Designing a minibinder against a gluconate 2-dehydrogenase subunit 3 family protein

The binder covers a surface formed by a helix of the target, an acidic loop beside it and a long, proline-rich tail. The target is a gluconate 2-dehydrogenase subunit 3 family protein from Roseobacteraceae, possibly one domain of it. All structures and binding effects here are computed, and none is measured.

Target sequence: MFQPDRISRRAAILNTLAAFFAAVSGLPGHAQQVSATIDADTLAAFVDILLPADDLSPAASALGVPAELEEFGRDEPQFGRLLAVGTSWLNQTGSGPFHALTPGDQALVVDWMSRSDFNQIPRRFFHLVRLVSIELYYARPEAIAGFPVAVAPQPDGYPPPWS

Starting binder, 77 residues: SEAKLRRHLNIVFAEYDDDDLISEDDAVRQLDILFYNAPNPDEYVDSILDRLVKRTNGKFTAKQVKEYVLYFFFGPQ

This is the structural model for those sequences.
């Protein structure tokens, strides 16, 4: 008998967005950056740094994560604005738009964002886009290709290594 | 492979520094995200966390969660 409420992946994401924007509501917003639109190519390149392809699984962009992020941006306008301002910021960090930088330069920018001040747009964009992107990515069966979960070595696993 | 699972554990636990304490509920949430498409996710997640909670008396770090998940599936090497 299933007792726990399993909210849909969509509902979980919307709750995450609502909680995030409630938590940051007292921090400065920069409405002067309202002219930006979401750069879809830059958003795709950003999430591919976070969730790159490997031998068995595609990158986040190949699983449709950027388009789903934009859909959530339409449903939660504060998230949509963060996507627009964040991709605009990414396009101003180097010699050209973020999606046209080398993967090495993209990774350096993303690393800086991950350690930047939480009260600033680059950090908020990094944090929230990452949280939503991992929810979207692992909702796809391709994400876990090659994990041991289909063939466990024994029903109870190995005993803990500590004691 | 162990390397792939380790990489994805690091991805889903990235917001926790290795030495950060993590609640059982938070650990379950992150593992449920990672194993959403596994055939029997509750079987593995519940077993992993129940053992970890008992051995640590409920006080464990994000690193301990990741290390025990890897040990659960791959054992001593």
């Amino acid at each position: 008998m299933f007792q726990p409420d399993r909210i849909s992946r969509r509902a979980a994401i919307l709750n995450t967005l609502a909680a995030f924007f409630a938590a940051v509501s007292g921090l400065p917003g920069h409405a002067q950056q309202v002219s930006a639109t979401i750069d879809a190519d830059t958003l795709a390149a950003f999430v591919d740094i976070l969730l790159p392809a490997d031998d068995l699984s595609p990158a986040a962009s190949a699983l449709g994560v950027p388009a789903e992020l934009e859909e959530f941006g339409r449903d939660e306008p504060q998230f949509g604005r963060l996507l627009a301002v964040g991709t605009s910021w990414l396009n101003q960090t180097g010699s050209g738009p973020f999606h046209a930088l080398t993967p090495g330069d993209q990774a350096l920018v993303v690393d800086w964002m991950s350690r930047s001040d939480f009260n600033q747009i680059p950090r908020r964009f990094f944090h929230l886009v990452r949280l939503v992107s991992i929810e979207l990515y692992y909702a796809r069966p391709e994400a876990i290709a090659g994990f041991p979960v289909a063939v466990a070595p024994q029903p109870d696993g190995y005993p803990p290594p500590w004691s | 492979s162990e390397a792939k699972l380790r990489r994805h554990l690091n991805i889903v636990f990235a917001e926790y520094d290795d030495d950060d304490l993590i609640s059982e509920d938070d650990a379950v949430r992150q593992l449920d995200i990672l194993f959403y498409n596994a055939p029997n996710p509750d079987e593995y997640v519940d077993s992993i966390l129940d053992r970890l909670v008992k051995r640590t008396n409920g006080k464990f770090t994000a690193k301990q969660v990741k290390e025990y998940v890897l040990y659960f599936f791959f054992g001593p090497q």

The binder's first two helices meet the target's Tyr138 and Phe147, with the first also reaching the target's Asp54. Its third and fourth helices follow the tail. Each mutant is made from the best design so far, the incumbent, and compared with it.

The first mutant carries I11E and A14Q. Binder Ile11 rests on the target's Leu51, and Ala14 grazes the target's Arg130. The pair comes out far behind in the prediction. Gln14 hydrogen-bonds to that arginine, but Glu11 only brushes a largely nonpolar patch, where a carboxylate is probably costly to bury.

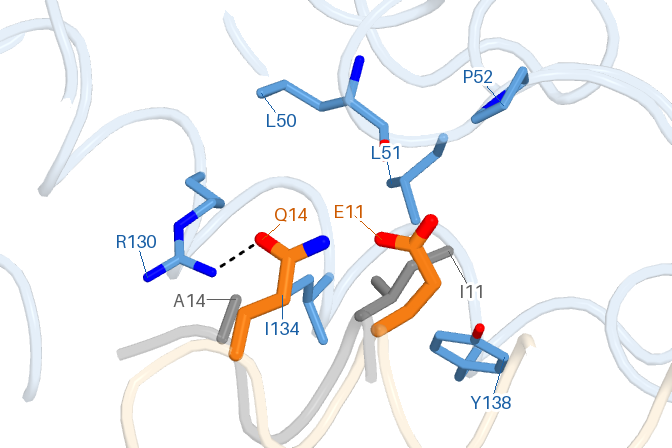
I11E and A14Q near the target's Leu51, Arg130 and Ile134, with old side chains gray, new ones orange and target residues blue. These views use one predicted model apiece and draw its polar contacts as dashes; the description keeps to bonds found in a majority of the models.

Next come N37A and R55Y. Binder Asn37 hydrogen-bonds to the target backbone from Tyr138 to Arg140 and touches the target's Pro141 and Ile144; Arg55 lies on the target's Pro160 and Trp162, bonding to the latter's backbone. The modelled interface improves, and this mutant becomes the incumbent. Ala37 keeps the nonpolar contacts, while Tyr55 settles on the target's Pro159 and Pro160. The lost hydrogen bonds may have barely repaid the cost of shedding water, though neither replacement can be credited alone.

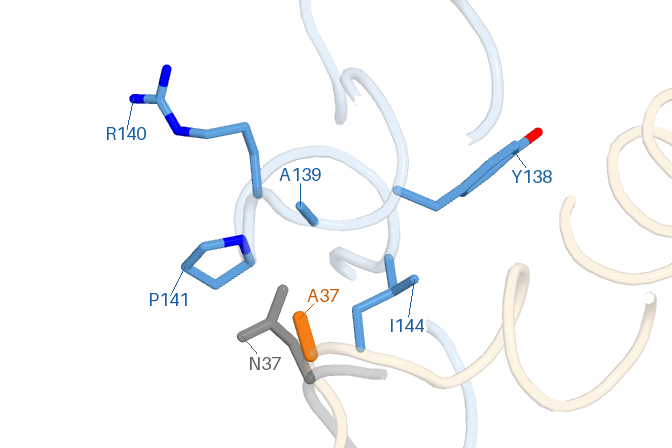
N37A beside the target's Tyr138 to Pro141 and Ile144.

R7K and H8A alter the first helix. Binder Arg7 forms a salt bridge with the target's Asp54, and His8 touches the target's Tyr138 and Phe147, hydrogen-bonding to the tyrosine. The prediction is essentially unchanged, so the incumbent stays. Lys7 preserves the bridge and Ala8 still meets both rings, which suggests that the histidine's hydrogen bond is dispensable.

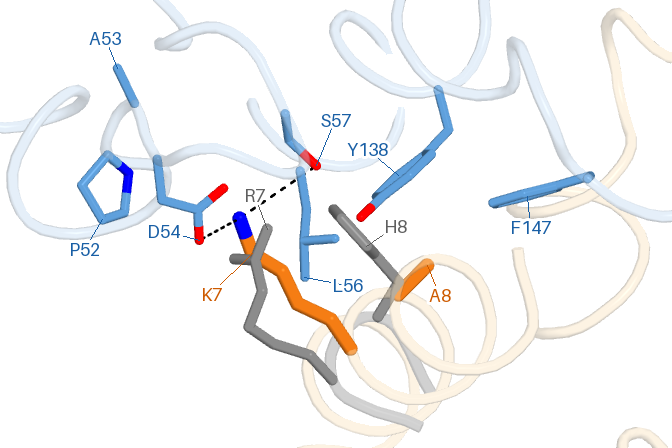
R7K and H8A with the target's Asp54, Ser57, Tyr138 and Phe147.

Y36M and R51H replace a tyrosine lying against the target's Arg6 and Ala139 and an arginine bonded to the target backbone at Gln154 and Pro155. This mutant draws level with the incumbent. Met36 spreads along the target helix and His51 bonds to the backbone slightly farther down the tail, apparently an even exchange.

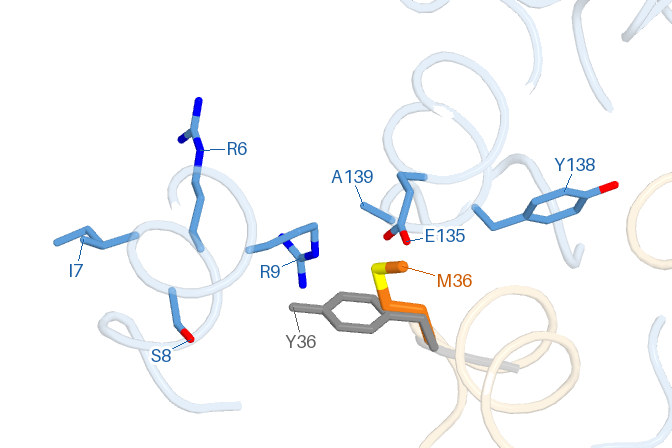
Y36M near the target's Arg6, Arg9, Glu135 and Ala139.

D42E and F72Y follow. In the incumbent, binder Asp42 has no lasting partner, and Phe72 touches the target's Pro153. The modelled interface holds steady. Glu42 and Tyr72 merely skim the target's Arg6 and Gln154, respectively, probably too lightly to matter.

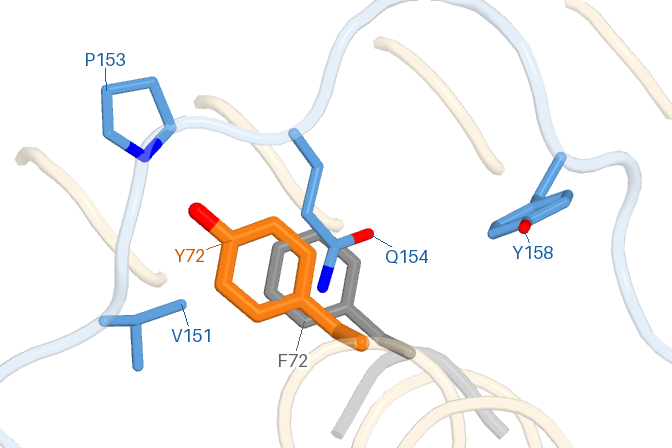
F72Y near the target's Pro153 and Gln154.

With F35Y and E43T, the changes fall on a ring touching the target's Phe147 and Val149 and a glutamate with no stable contact. Again the prediction scarcely moves. Tyr35 stays on the target's Phe147 and hydrogen-bonds to the backbone of its Pro148, while Thr43 remains free. Keeping an aromatic ring may explain the tolerance.

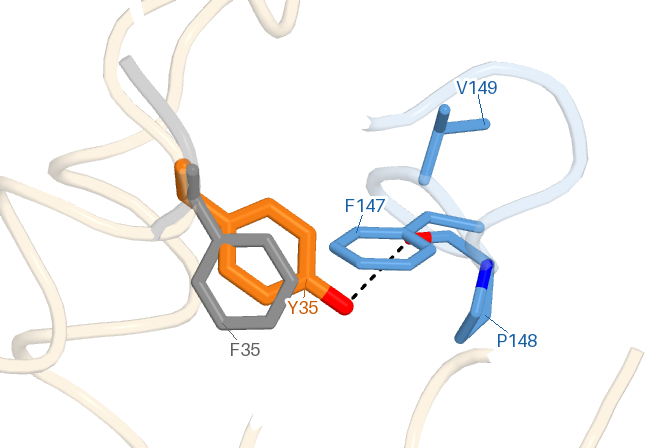
F35Y beside the target's Phe147, Pro148 and Val149.

Another mutant combines L5S, A38G and Y68H. Binder Leu5 covers the target's Phe147 and Pro148, Ala38 touches the target's Val149, and Tyr68 lies along the tail, bonded to the backbone of the target's Tyr158. The modelled interface deteriorates. Ser5 gains a backbone hydrogen bond, but Gly38 leaves the valine and His68 retains only the target's Trp162. Binder Lys4 and His8 also lose the target's Phe147, so thinner nonpolar packing is a likely cause.

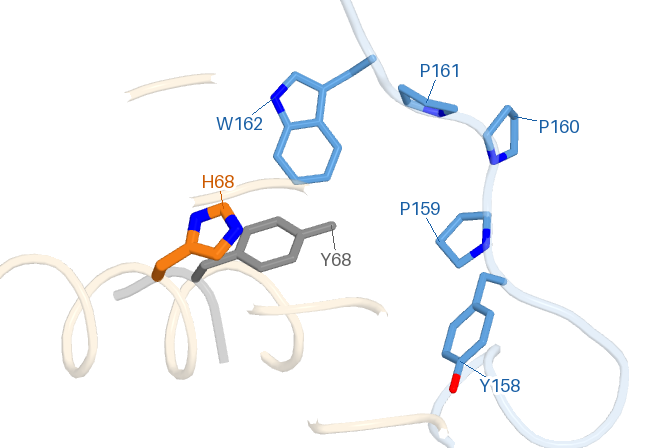
Y68H along the target's Tyr158 to Trp162.

H8D, Y36K and D42E are tried together. Binder His8 sits against the target's Tyr138 and Phe147, Tyr36 touches the target's Arg6 and Ala139, and Asp42 is unengaged. The mutant comes out ahead in the prediction and is the new incumbent. Asp8 keeps both ring contacts and the hydrogen bond to the tyrosine, despite lying near the like charge of the target's Asp54. Lys36 touches only the alanine, and Glu42 finds no partner. These contacts do not explain the gain.

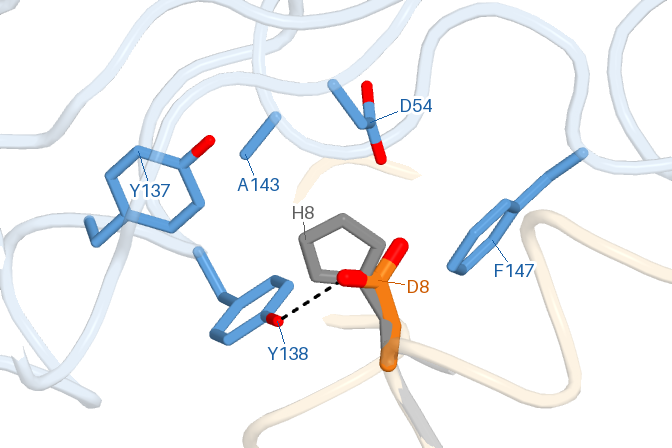
H8D among the target's Asp54, Tyr138 and Phe147.

Y55F and P76A change residues that now only graze the target, at its Trp162 and Tyr158, respectively. The result is a predicted tie. Phe55 lies along the target's Tyr158 to Pro160 and Ala76 meets the same tyrosine, so extra contact with the tail seems to count for little.

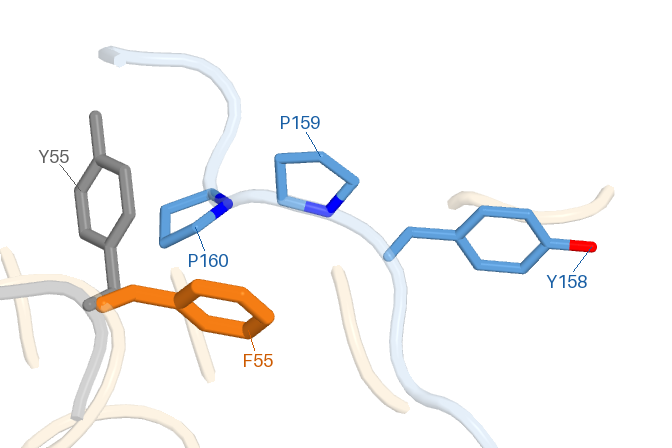
Y55F by the target's Tyr158 to Pro160, with the old binder laid onto the new pose.

In the mutant with V28K and F74Y, the old valine has no lasting contact and the old phenylalanine rests on the target's Pro148. The modelled interface neither improves nor deteriorates. Lys28 stays clear of the target and Tyr74 keeps the proline contact, probably because the ring is preserved.

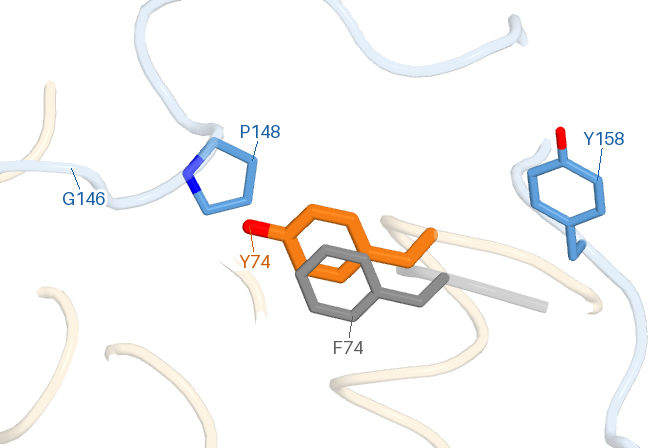
F74Y near the target's Gly146, Pro148 and Tyr158.

L5Y, I11V and E43V act on binder Leu5, which touches the target's Phe147, Ile11, which spans the target's Leu51 and Ile134, and the unengaged Glu43. This combination comes out behind in the prediction. Tyr5 hydrogen-bonds to the target backbone from Ala145 to Phe147 and Val43 reaches the target's Pro155, but the shorter Val11 loses the leucine. Binder Ser1 loses its backbone bond to the target's Gly146, and Lys4 and Asp8 leave the target's Phe147. The bulky tyrosine may be unseating the first helix.

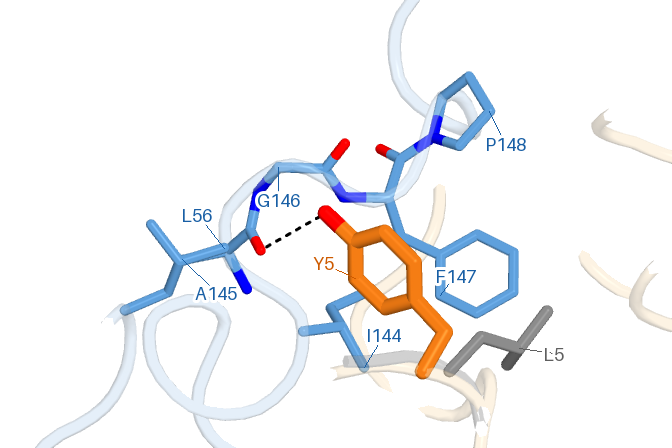
L5Y against the target's Ala145 to Pro148.

R51L and F72Y replace an arginine bonded to the backbone of the target's Asp156 and a ring lying on the target's Gly157. No clear predicted difference emerges. Binder Leu51 rests on the target's Pro155 and Asp156, while Tyr72 bonds to the target backbone at Gln154, perhaps offsetting the bond that is lost.

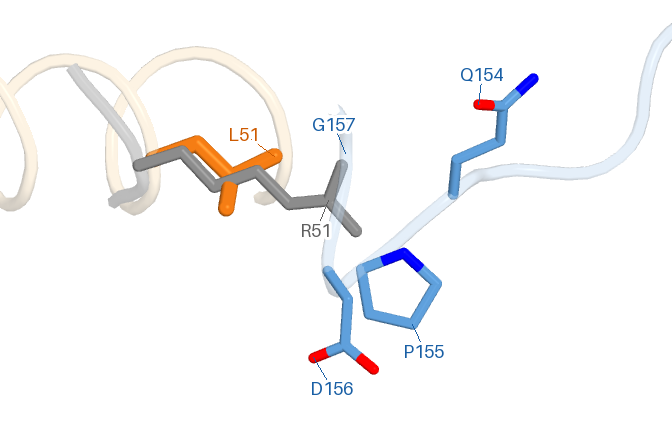
R51L by the target's Gln154 to Gly157, with the old binder laid onto the new pose.

F35V, A37L and E43W come next. Binder Phe35 contacts the target's Phe147 and Val149, Ala37 fits against the target's Pro141 and Ile144, and Glu43 is free. The modelled interface deteriorates sharply. Leu37 adds the target's Arg140 and Trp43 reaches the tail, but Val35 loses the target's Phe147, as do binder Lys4 and Asp8. The missing ring, crowding at position 37, or both could be responsible.

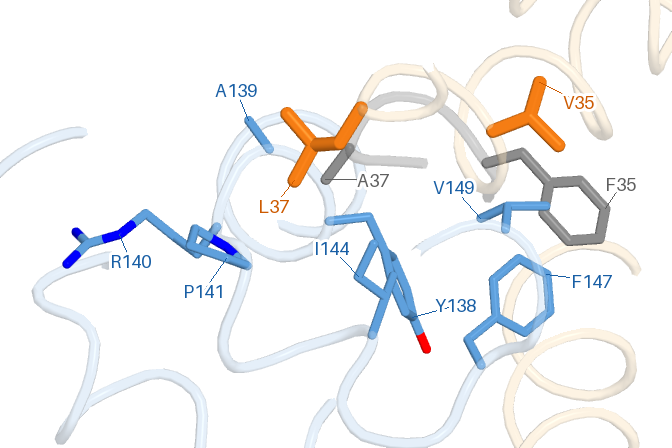
A37L and F35V near the target's Pro141, Ile144, Phe147 and Val149.

A further mutant carries R7H, E43V and G75T. Binder Arg7 pairs with the target's Asp54 and bonds to the backbone of its Pro52, Glu43 has no partner, and Gly75 grazes the target's Tyr158. It keeps pace with the incumbent in the prediction. His7 bonds to the target backbone at Leu50, Val43 stays free and Thr75 meets the tyrosine. Binder positions 4 and 7 both lose their salt bridges, which suggests that other contacts can stand in for them.

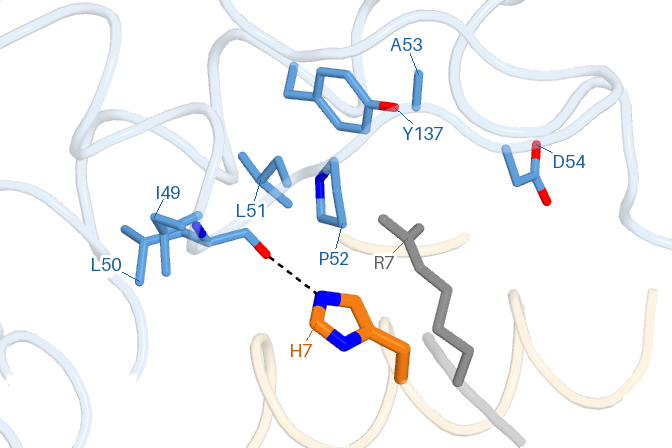
R7H beside the target's Leu50 to Asp54.

R51L returns, paired with F74Y, at residues touching the target's Asp156 backbone and Pro148, respectively. The modelled interface is much as before. Tyr74 retains the proline, while binder Leu51 makes no lasting contact this time, implying that the arginine contributes little.

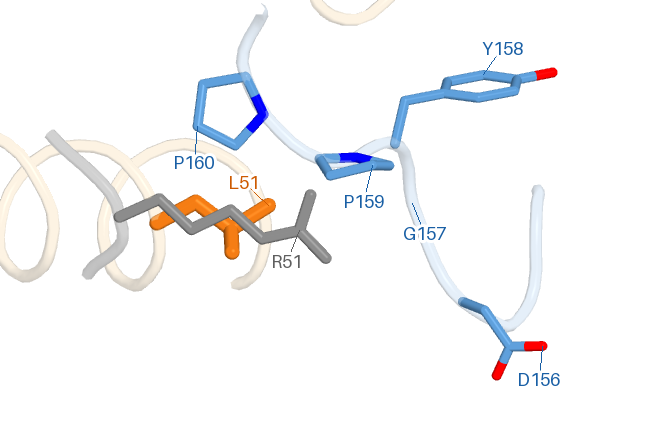
R51L near the target's Asp156 to Pro160.

K4W, D8F and Y55W each introduce a large ring. Binder Lys4 pairs with the target's Asp54, bonds to its Ser57 and touches its Phe147; Asp8 bonds to the target's Tyr138; Tyr55 skims the target's Trp162. The mutant falls far behind in the prediction. Trp4 makes broad contact and Trp55 meets the target's Pro160, but the polar links to the aspartate, serine and tyrosine vanish. Binder positions 5 and 8 lose the target's Phe147, and Val12 loses its Tyr138, plausibly because the added bulk displaces the helix.

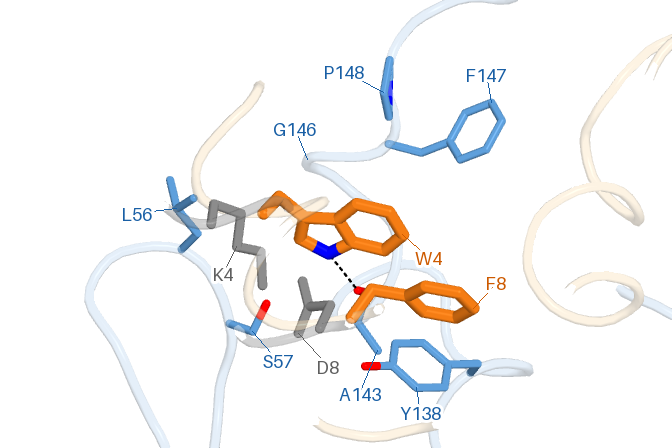
K4W and D8F among the target's Leu56, Ser57, Tyr138 and Phe147.

L5Y is also combined with I33L and L34A. Binder Leu5 touches the target's Phe147, Ile33 its Ile134 and Glu135, and Leu34 both its Tyr138 and Phe147. Here the modelled interface deteriorates greatly. Leu33 keeps the same partners, but Ala34 barely reaches the target, and Tyr5 again bonds to the target backbone while binder Ser1, Lys4 and Asp8 lose contacts. A cavity at position 34 may compound a shifted first helix.

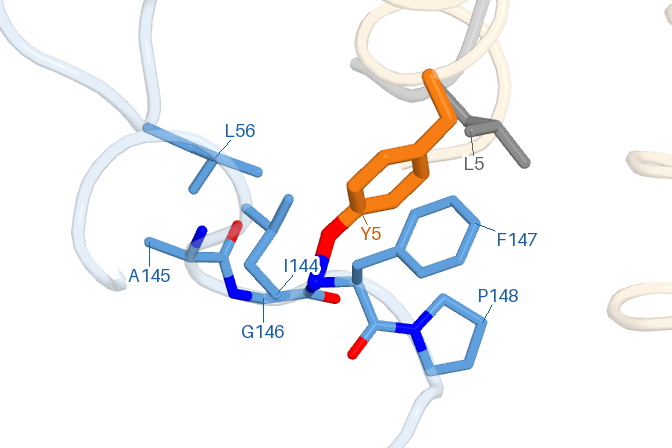
L5Y beside the target's Ile144 to Pro148.

Y55S and G75F change residues that lightly touch the target's Trp162 and Tyr158, respectively. The prediction stays about level. Ser55 meets the target's Pro160, and the backbone of Phe75 hydrogen-bonds to the target's Tyr158. Position 55 appears not to need a ring.

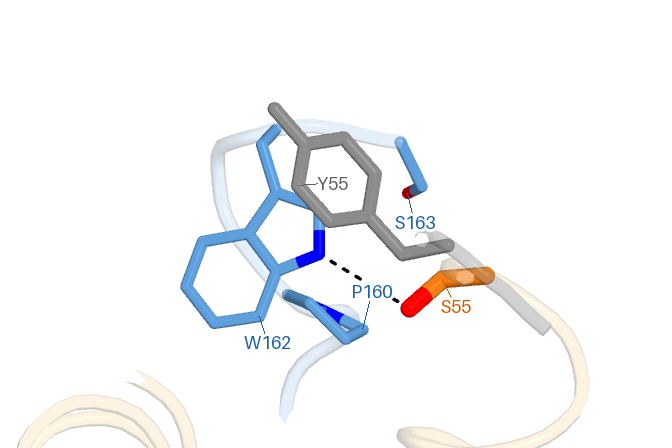
Y55S near the target's Pro160, Trp162 and Ser163.

The best design is therefore the incumbent carrying H8D, Y36K, N37A, D42E and R55Y. It comes out far ahead of the start in the prediction, and its interface is modelled with confidence.

Final binder: SEAKLRRDLNIVFAEYDDDDLISEDDAVRQLDILFKAAPNPEEYVDSILDRLVKYTNGKFTAKQVKEYVLYFFFGPQ

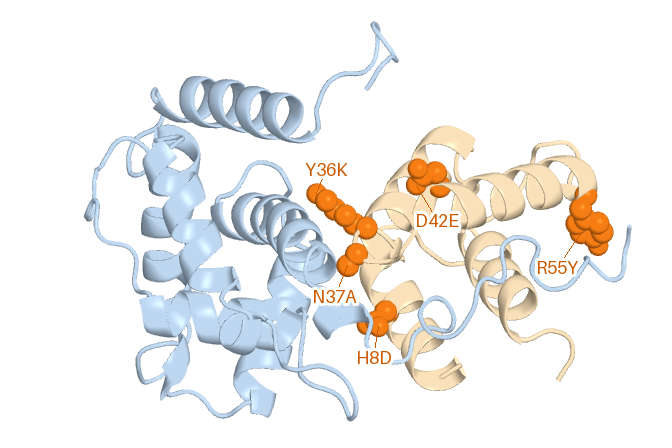
The final complex, with the target pale blue, the binder pale orange and side chains that differ from the start as orange spheres.

Because replacements come in groups, the preferences at single positions are inferences. The predictions favor close packing around the target's Tyr138 and Phe147, supplied by leucines at binder positions 5 and 34 and an aromatic ring at 35. They also favor isoleucine at binder position 11, against the target's Leu51 and Ile134, alanine at 37, and lysine at 4 beside the acidic loop. Aspartate at 8 and lysine at 36 belong to the best combination, although their separate effects are unknown.

Along the target's tail, the predictions tolerate varied side chains at binder positions 51 and 55, and either phenylalanine or tyrosine at 72 and 74; Ala38 and Tyr68 are safer kept. They disfavor mutants that put charge at binder position 11, shrink 34 or 35, or add bulky rings at 4, 5 and 8. Above all, they favor keeping the first helix seated on the target's Phe147, a fit for which new hydrogen bonds and extra tail contacts appear to be poor substitutes.